Shaping a nanobody against a halobacterial RelE family toxin

The surface we are looking at combined a strand near the N-terminus with neighbouring helices, and offered a mix of aromatic, aliphatic and charged side chains. It belonged to our target, a RelE family toxin from a type II toxin-antitoxin system of Halobacteria.

The target sequence: MTYIIDYNNDAADVYSGIDRNRKDIVVNKLYDIATNEFRQPWEWDYKEVHTRAADGRLRVGDDLRVFMSVDQDAEVLRVSDVGHRENLY

The starting nanobody: EVQLAESGGGLVEPGGSLRLSCAASGRSISDDIVGWGRQAPGKQRELVATIYPNGRINYVDSVKGRFTISRDNAKNTVYLQMNSLKPEDTAVYYCNALDTENLIPFRLSWGQGTQVTVSS

This is the structural model for those sequences.
């Protein structure tokens, strides 16, 4: 089974600019989601939101949030933004 | 792009052992997250073992103590040693690899699978 994670340009730019340790945390989380047969958002540390062109927010580590919409039928996670907790201040 | 080839499956009696190999080509997988999953008839695919670039290893509870994942970066290959095999281990075993350095687009690669059958 292939699970596609689609980044928009802004999310890809933010992801590319974070440090190696934070990238590793994000990659590990997305790998777990993509390889796990648990497809329900409540299993992922996921909160429903309607902001940043997203339907939900995945908490990653202490200070990263991944904003996304889940298309379970197409097996795609559409990432619209990646944000630091400090950027909320 | 990485291509993954599984081998080492076969028919084995309960209590027996098999060693699966996942050979990668097209690029190095030394910095990849590499895992083994399995799918039994009529079941959903389940992840069995994972090895991370930093050497961390995870197993599902049902195989702990019986299965061992290992990586040989010089051969660009990941192994799954399966001991004390049980009939419930019968499945097609697939390896997967995720490039942790290039994520656009993010795509988890899977091999074609190798059949493991544990039967008396």
């Amino acid at each position: 089974m292939t699970y596609i994670i689609d980044y928009n340009n802004d999310a890809a730019d933010v992801y590319s600019g974070i440090d190696r340790n934070r990238k590793d945390i994000v990659v590990n989380k997305l790998y777990d989601i993509a390889t796990n047969e648990f497809r329900q958002p409540w299993e992922w540390d996921y909160k429903e939101v309607h902001t940043r062109a997203a339907d939900g927010r995945l908490r990653v580590g202490d200070d990263l949030r991944v904003f996304m919409s889940v298309d379970q039928d197409a097996e795609v996670l559409r990432v619209s933004d990646v944000g630091h907790r400090e950027n909320l201040y | 792009e990485v291509q993954l080839a599984e081998s080492g499956g076969g028919l084995v009696e309960p209590g027996g052992s098999l060693r699966l190999s996942c050979a990668a080509s097209g690029r190095s997988i030394s910095d990849d997250i590499v895992g083994w999953g399995r799918q039994a008839p009529g079941k959903q695919r389940e992840l069995v073992a994972t090895i991370y670039p930093n050497g961390r290893i995870n197993y599902v509870d049902s195989v702990k103590g019986r299965f061992t994942i290992s990586r040989d970066n010089a051969k660009n290959t990941v192994y799954l040693q399966m001991n004390s095999l049980k009939p419930e281990d019968t499945a097609v075993y697939y390896c997967n690899a995720l490039d942790t350095e290039n994520l656009i687009p993010f795509r988890l690669s899977w091999g074609q699978g190798t059949q493991v059958t544990v039967s008396s």

Numbering ran sequentially along each chain, not by an antibody scheme. Every structure and every effect on binding came from computation, not from experiment. The starting nanobody had no reliable modelled placement on the toxin, and each candidate was built on the best design so far, the incumbent.

1. For the P53I+F106Q+L108V variant, predicted binding improved, and it became the incumbent. A defined complex appeared. In CDR3, Gln106 paired backbones with the toxin's Ile5 and hydrogen-bonded to its Tyr7, while Val108 rested against target Thr2, Tyr31 and Thr35. In CDR2, Ile53 met target Asp24. Pairing with a strand plausibly anchored the loop, though no single replacement could claim the credit.

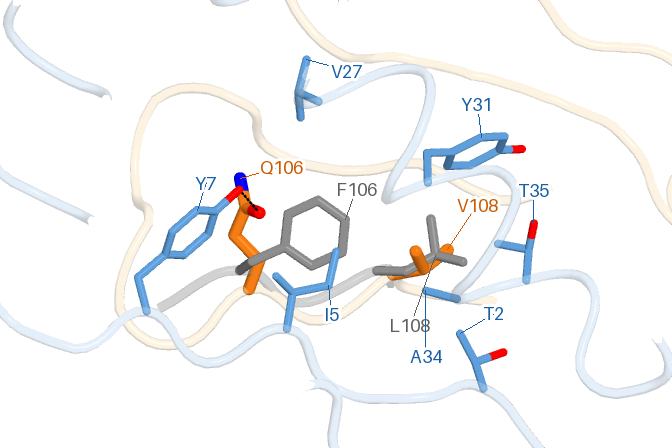
F106Q and L108V near target Ile5, Tyr7 and Tyr31, with old side chains gray, new ones orange and target residues blue. In every panel, a dashed line is a polar contact in that particular model; the text goes by what most predictions agree on, which may be fewer bonds.

2. Were the binder to take on T50F+T100W+I104F, the expected result would be a large loss of binding. The old side chains had touched the toxin's Tyr31, Val27 and Ala12, respectively. With three bulky aromatics there, no credible complex emerged, perhaps for lack of room.

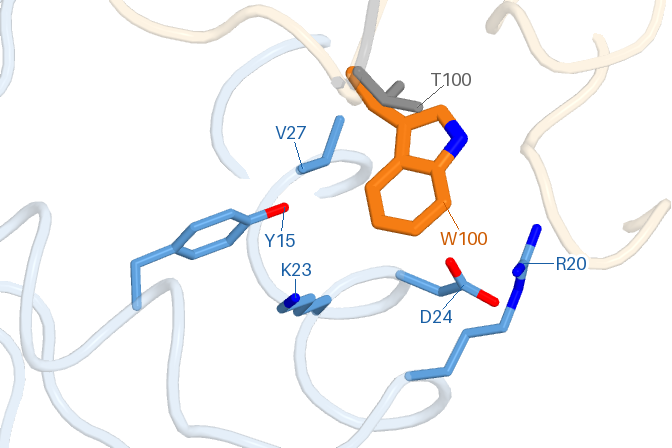
T100W beside target Tyr15, Arg20 and Val27.

3. All told, the I104N+V108L variant was predicted to bind more strongly, and it took over as incumbent. Asn104 gave up the contact with target Ala12. Leucine, restored at 108, paired backbones with target Tyr3 and nestled against that residue, Tyr31, Ala34 and Thr35. Its longer side chain may have filled this largely hydrophobic patch better than valine.

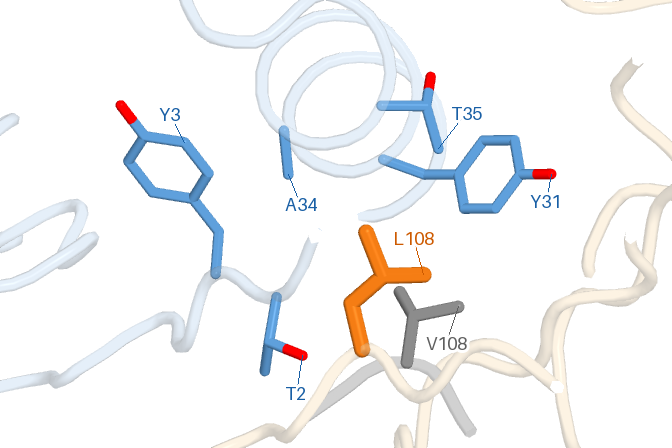
V108L among target Tyr3, Tyr31, Ala34 and Thr35.

4. A quick pass on I53L+P105L+Q106Y suggested weaker binding in the model. Leu53 only grazed the toxin's Val27, where isoleucine had also engaged Asp24 and Asn28. Leu105 added a contact with target Asp6, and Tyr106 kept the backbone pairing but traded its hydrogen bond to target Tyr7 for one to Tyr15. The gains apparently did not cover the losses.

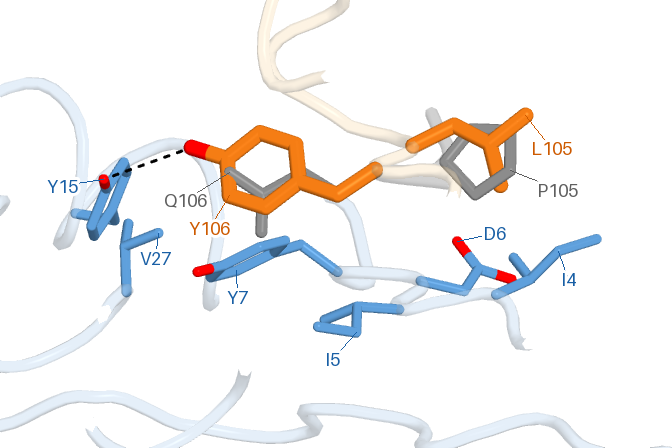
Q106Y and P105L near target Ile4, Ile5, Tyr7 and Tyr15.

5. For Y52H+I53Y+L108T, computed binding deteriorated, and the nanobody sat differently. His52 kept the toxin's Tyr31 but lost Asn28 and the hydrogen bond to Asp32. Tyr53 found hydrogen bonds to target Arg20 and Asp24, yet small, polar Thr108 held none of leucine's contacts. Two footholds had thus been weakened together.

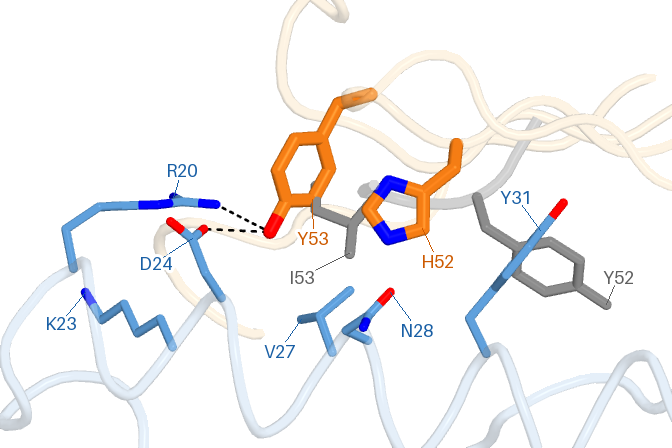
I53Y and Y52H near target Arg20, Asp24 and Tyr31, with the old binder laid onto the new pose.

6. Introducing Y52S+Q106F+R107V brought a steep predicted loss of binding, with no dependable placement. Serine probably could not match the reach of Tyr52 to the toxin's Asp32, and phenylalanine lacked a polar group for its Tyr7. Arg107, which had leaned on target Ile4, was shortened too.

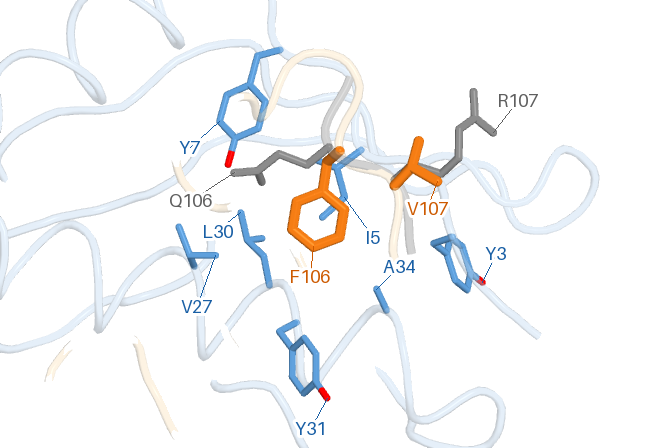
Q106F and R107V near target Tyr3, Ile5 and Tyr7.

7. Overall, I33T+N54H+L98F was expected to bind far more weakly, and its position became uncertain. Binder Ile33 had covered target Val27, Asn28 and Tyr31, Leu98 had met Ile5 and Tyr31, and Asn54 had been peripheral. Threonine at 33 may have removed useful hydrophobic cover, but that was not tested alone.

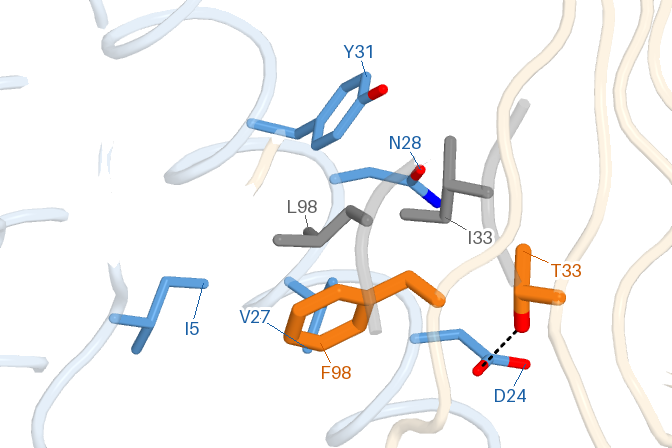
L98F and I33T near target Ile5, Val27 and Tyr31.

8. At a glance, L98F+P105I seemed to hurt predicted binding. Both replacements kept their partners: the toxin's Ile5 and Tyr31 for position 98, and its Ile4 for 105. Elsewhere, binder Ile33 slipped off target Val27 and Asn28. Losing proline's rigidity might have mattered, but the contacts gave no clear explanation.

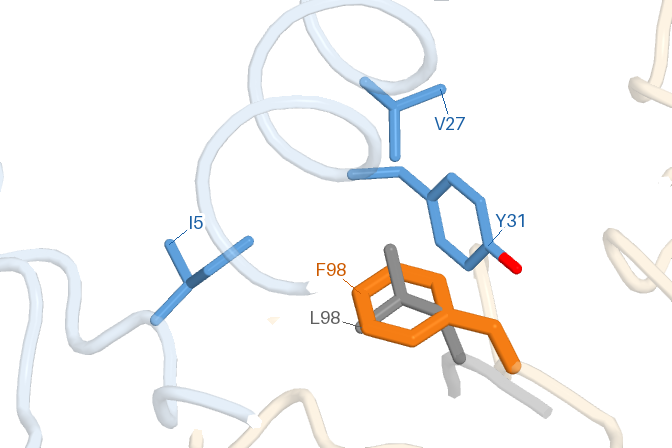
L98F against target Ile5, Val27 and Tyr31.

9. For L98F+Q106L, modelled binding also declined. Phe98 additionally reached the toxin's Val27. Leu106 kept the backbone pairing but could not hydrogen-bond to target Tyr7, and binder Leu103 lost touch with that ring. As in candidate 4, this hinted that glutamine's amide mattered.

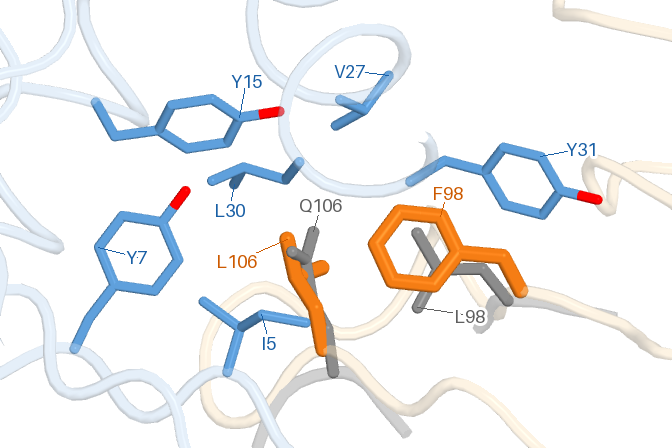
Q106L and L98F near target Ile5, Tyr7 and Val27.

10. With Y52F+R107Q+L108F, the prediction was a severe loss of binding, and the complex was no longer well defined. Phe52 lacked the hydroxyl suited to the toxin's Asp32, Gln107 altered a neighbour of its Ile4, and a rigid ring at 108 may have fitted poorly in leucine's niche.

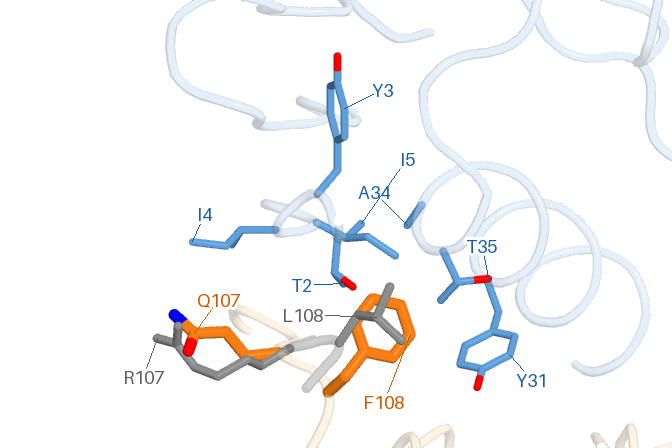
L108F and R107Q near target Ile4, Tyr31 and Thr35.

11. On balance, Y52W+N104R was computed to bind much more weakly, with no trustworthy arrangement. Asn104 had held no lasting contact, whereas Tyr52 had engaged the toxin's Asn28, Tyr31 and Asp32. I would suspect the tryptophan, which changed both shape and hydrogen-bonding geometry, although the arginine could not be excluded.

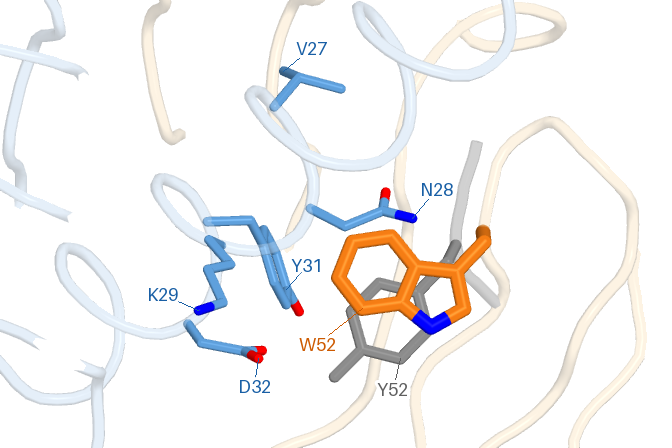
Y52W near target Asn28, Tyr31 and Asp32, with the variant laid onto the earlier design's pose.

12. A look at I53M+N96Y+R107L showed predicted binding falling sharply, again without a settled complex. Ile53 had sat against the toxin's Asp24 and Val27, Asn96 had hydrogen-bonded to its Tyr31, and Arg107 had touched its Ile4. Tyrosine at 96 might have crowded Tyr31, but the cause remained unresolved.

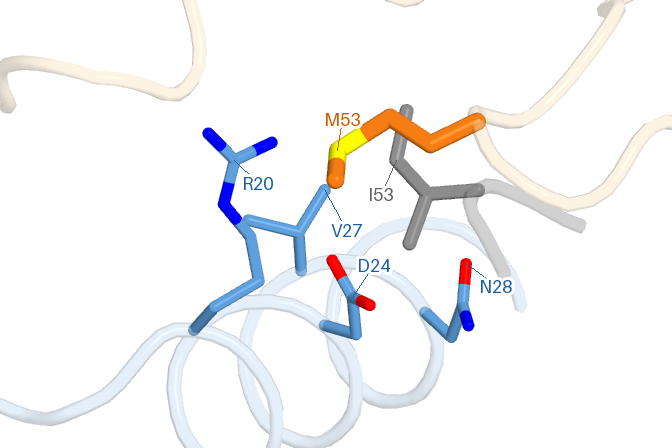
I53M near target Asp24, Val27 and Asn28.

13. For I33F+L108H, expected binding deteriorated badly, and no placement was convincing. Both old side chains had been aliphatic neighbours of the toxin's Tyr31. Flat rings, one of them polar, were probably poor substitutes around it.

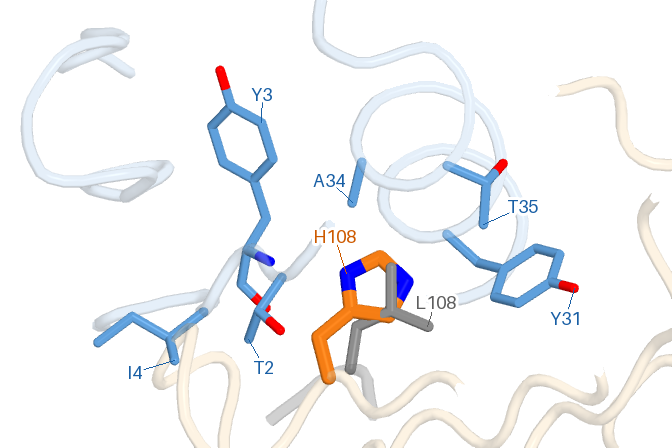
L108H near target Tyr3, Tyr31 and Thr35, with the variant laid onto the earlier design's pose.

14. Taking on T100N+Q106I+L108N cost a great deal of predicted binding and left the complex undefined. Asn100 changed a contact with the toxin's Val27, Ile106 had no amide for its Tyr7, and Asn108 put a polar group into leucine's patch. Polarity was plausibly mismatched at both 106 and 108.

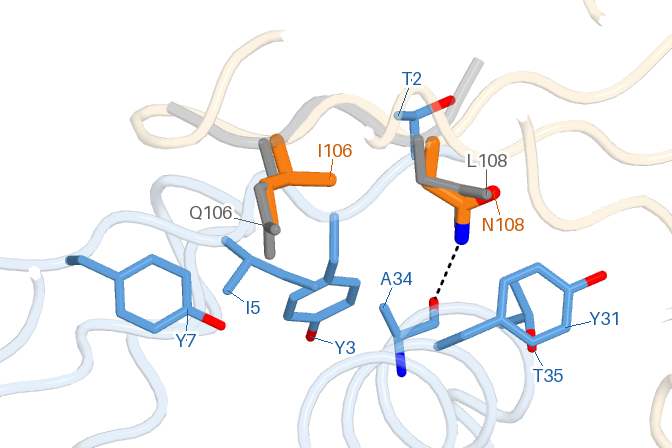
L108N and Q106I near target Ile5, Tyr7 and Tyr31.

15. All told, V34L+L98F+L103P was predicted to bind more strongly, and it became the incumbent. Binder Leu34 made no lasting contact. Phe98 spanned target Ile5, Val27 and Tyr31, while Pro103 added target Ala12 to the Tyr7 and Tyr15 that leucine had touched. Binder Thr100 gained hydrogen bonds to target Tyr15 and Arg20, and binder Arg56 a salt bridge to Asp32. Since Phe98 had also appeared in weaker candidates, its company evidently mattered; proline may have stiffened CDR3 in a favourable shape.

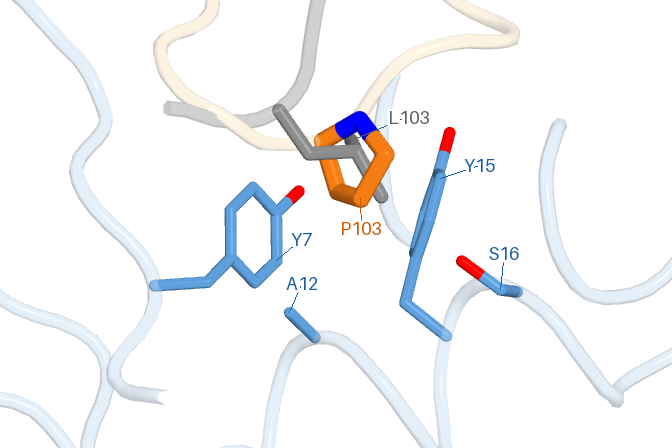
L103P beside target Tyr7, Ala12 and Tyr15.

16. A quick pass on N54D+T100V+P105I pointed to much weaker predicted binding. Val100 kept its backbone bond to the toxin's Tyr15 and its contact with Val27 but, lacking a hydroxyl, lost Arg20. Neither Asp54 nor Ile105 held on to the target. Binder Arg56 also lost its salt bridge, and Tyr52 left target Tyr31, so the damage seemed widely spread.

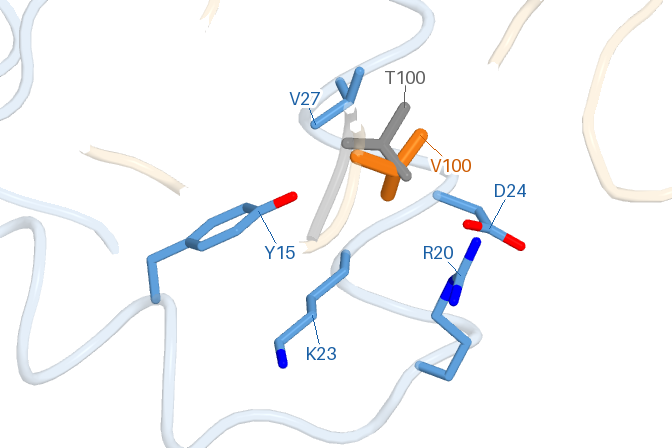
T100V near target Tyr15, Arg20 and Val27.

The best design overall was candidate 15, carrying forward the replacements of candidates 1 and 3. Its predicted binding far exceeded that of the start, although the modelled interface was only moderately certain.

Its sequence: EVQLAESGGGLVEPGGSLRLSCAASGRSISDDILGWGRQAPGKQRELVATIYINGRINYVDSVKGRFTISRDNAKNTVYLQMNSLKPEDTAVYYCNAFDTENPNPQRLSWGQGTQVTVSS

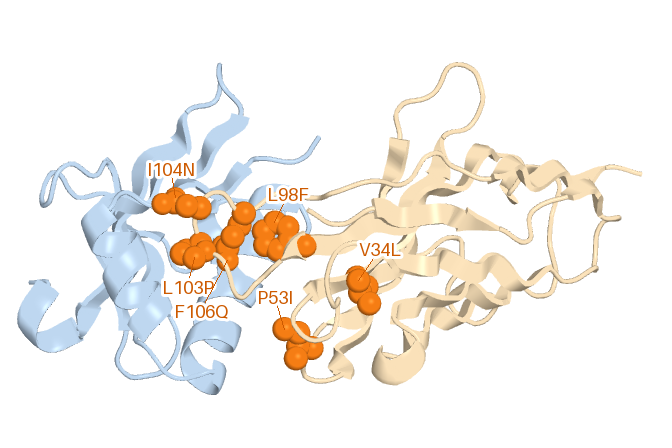
The whole final complex, with the target pale blue, the binder pale orange and side chains differing from the start as orange spheres.

So what did this toxin want? Along its strand, the predictions favoured backbone pairing with Ile5, using a glutamine at binder position 106 that could also hydrogen-bond to Tyr7 and Tyr15. Binder Pro105 and Arg107 lay against target Ile4, and compact Pro103 sat among Tyr7, Ala12 and Tyr15. Around target Tyr31, they favoured close hydrophobic cover from binder Ile33, Leu108 and, in the right company, Phe98.

At the charged edges, they favoured complementary partners: binder Tyr52 and Arg56 for target Asp32, and binder Asp31, Thr100 and Glu101 for target Arg20, with Glu101 also reaching Lys23.

The predictions argued against giving up tyrosine at 52, glutamine at 106, threonine at 100 or proline at 105, and against polar or aromatic side chains at 108. Because every candidate combined replacements, these preferences remained inferences.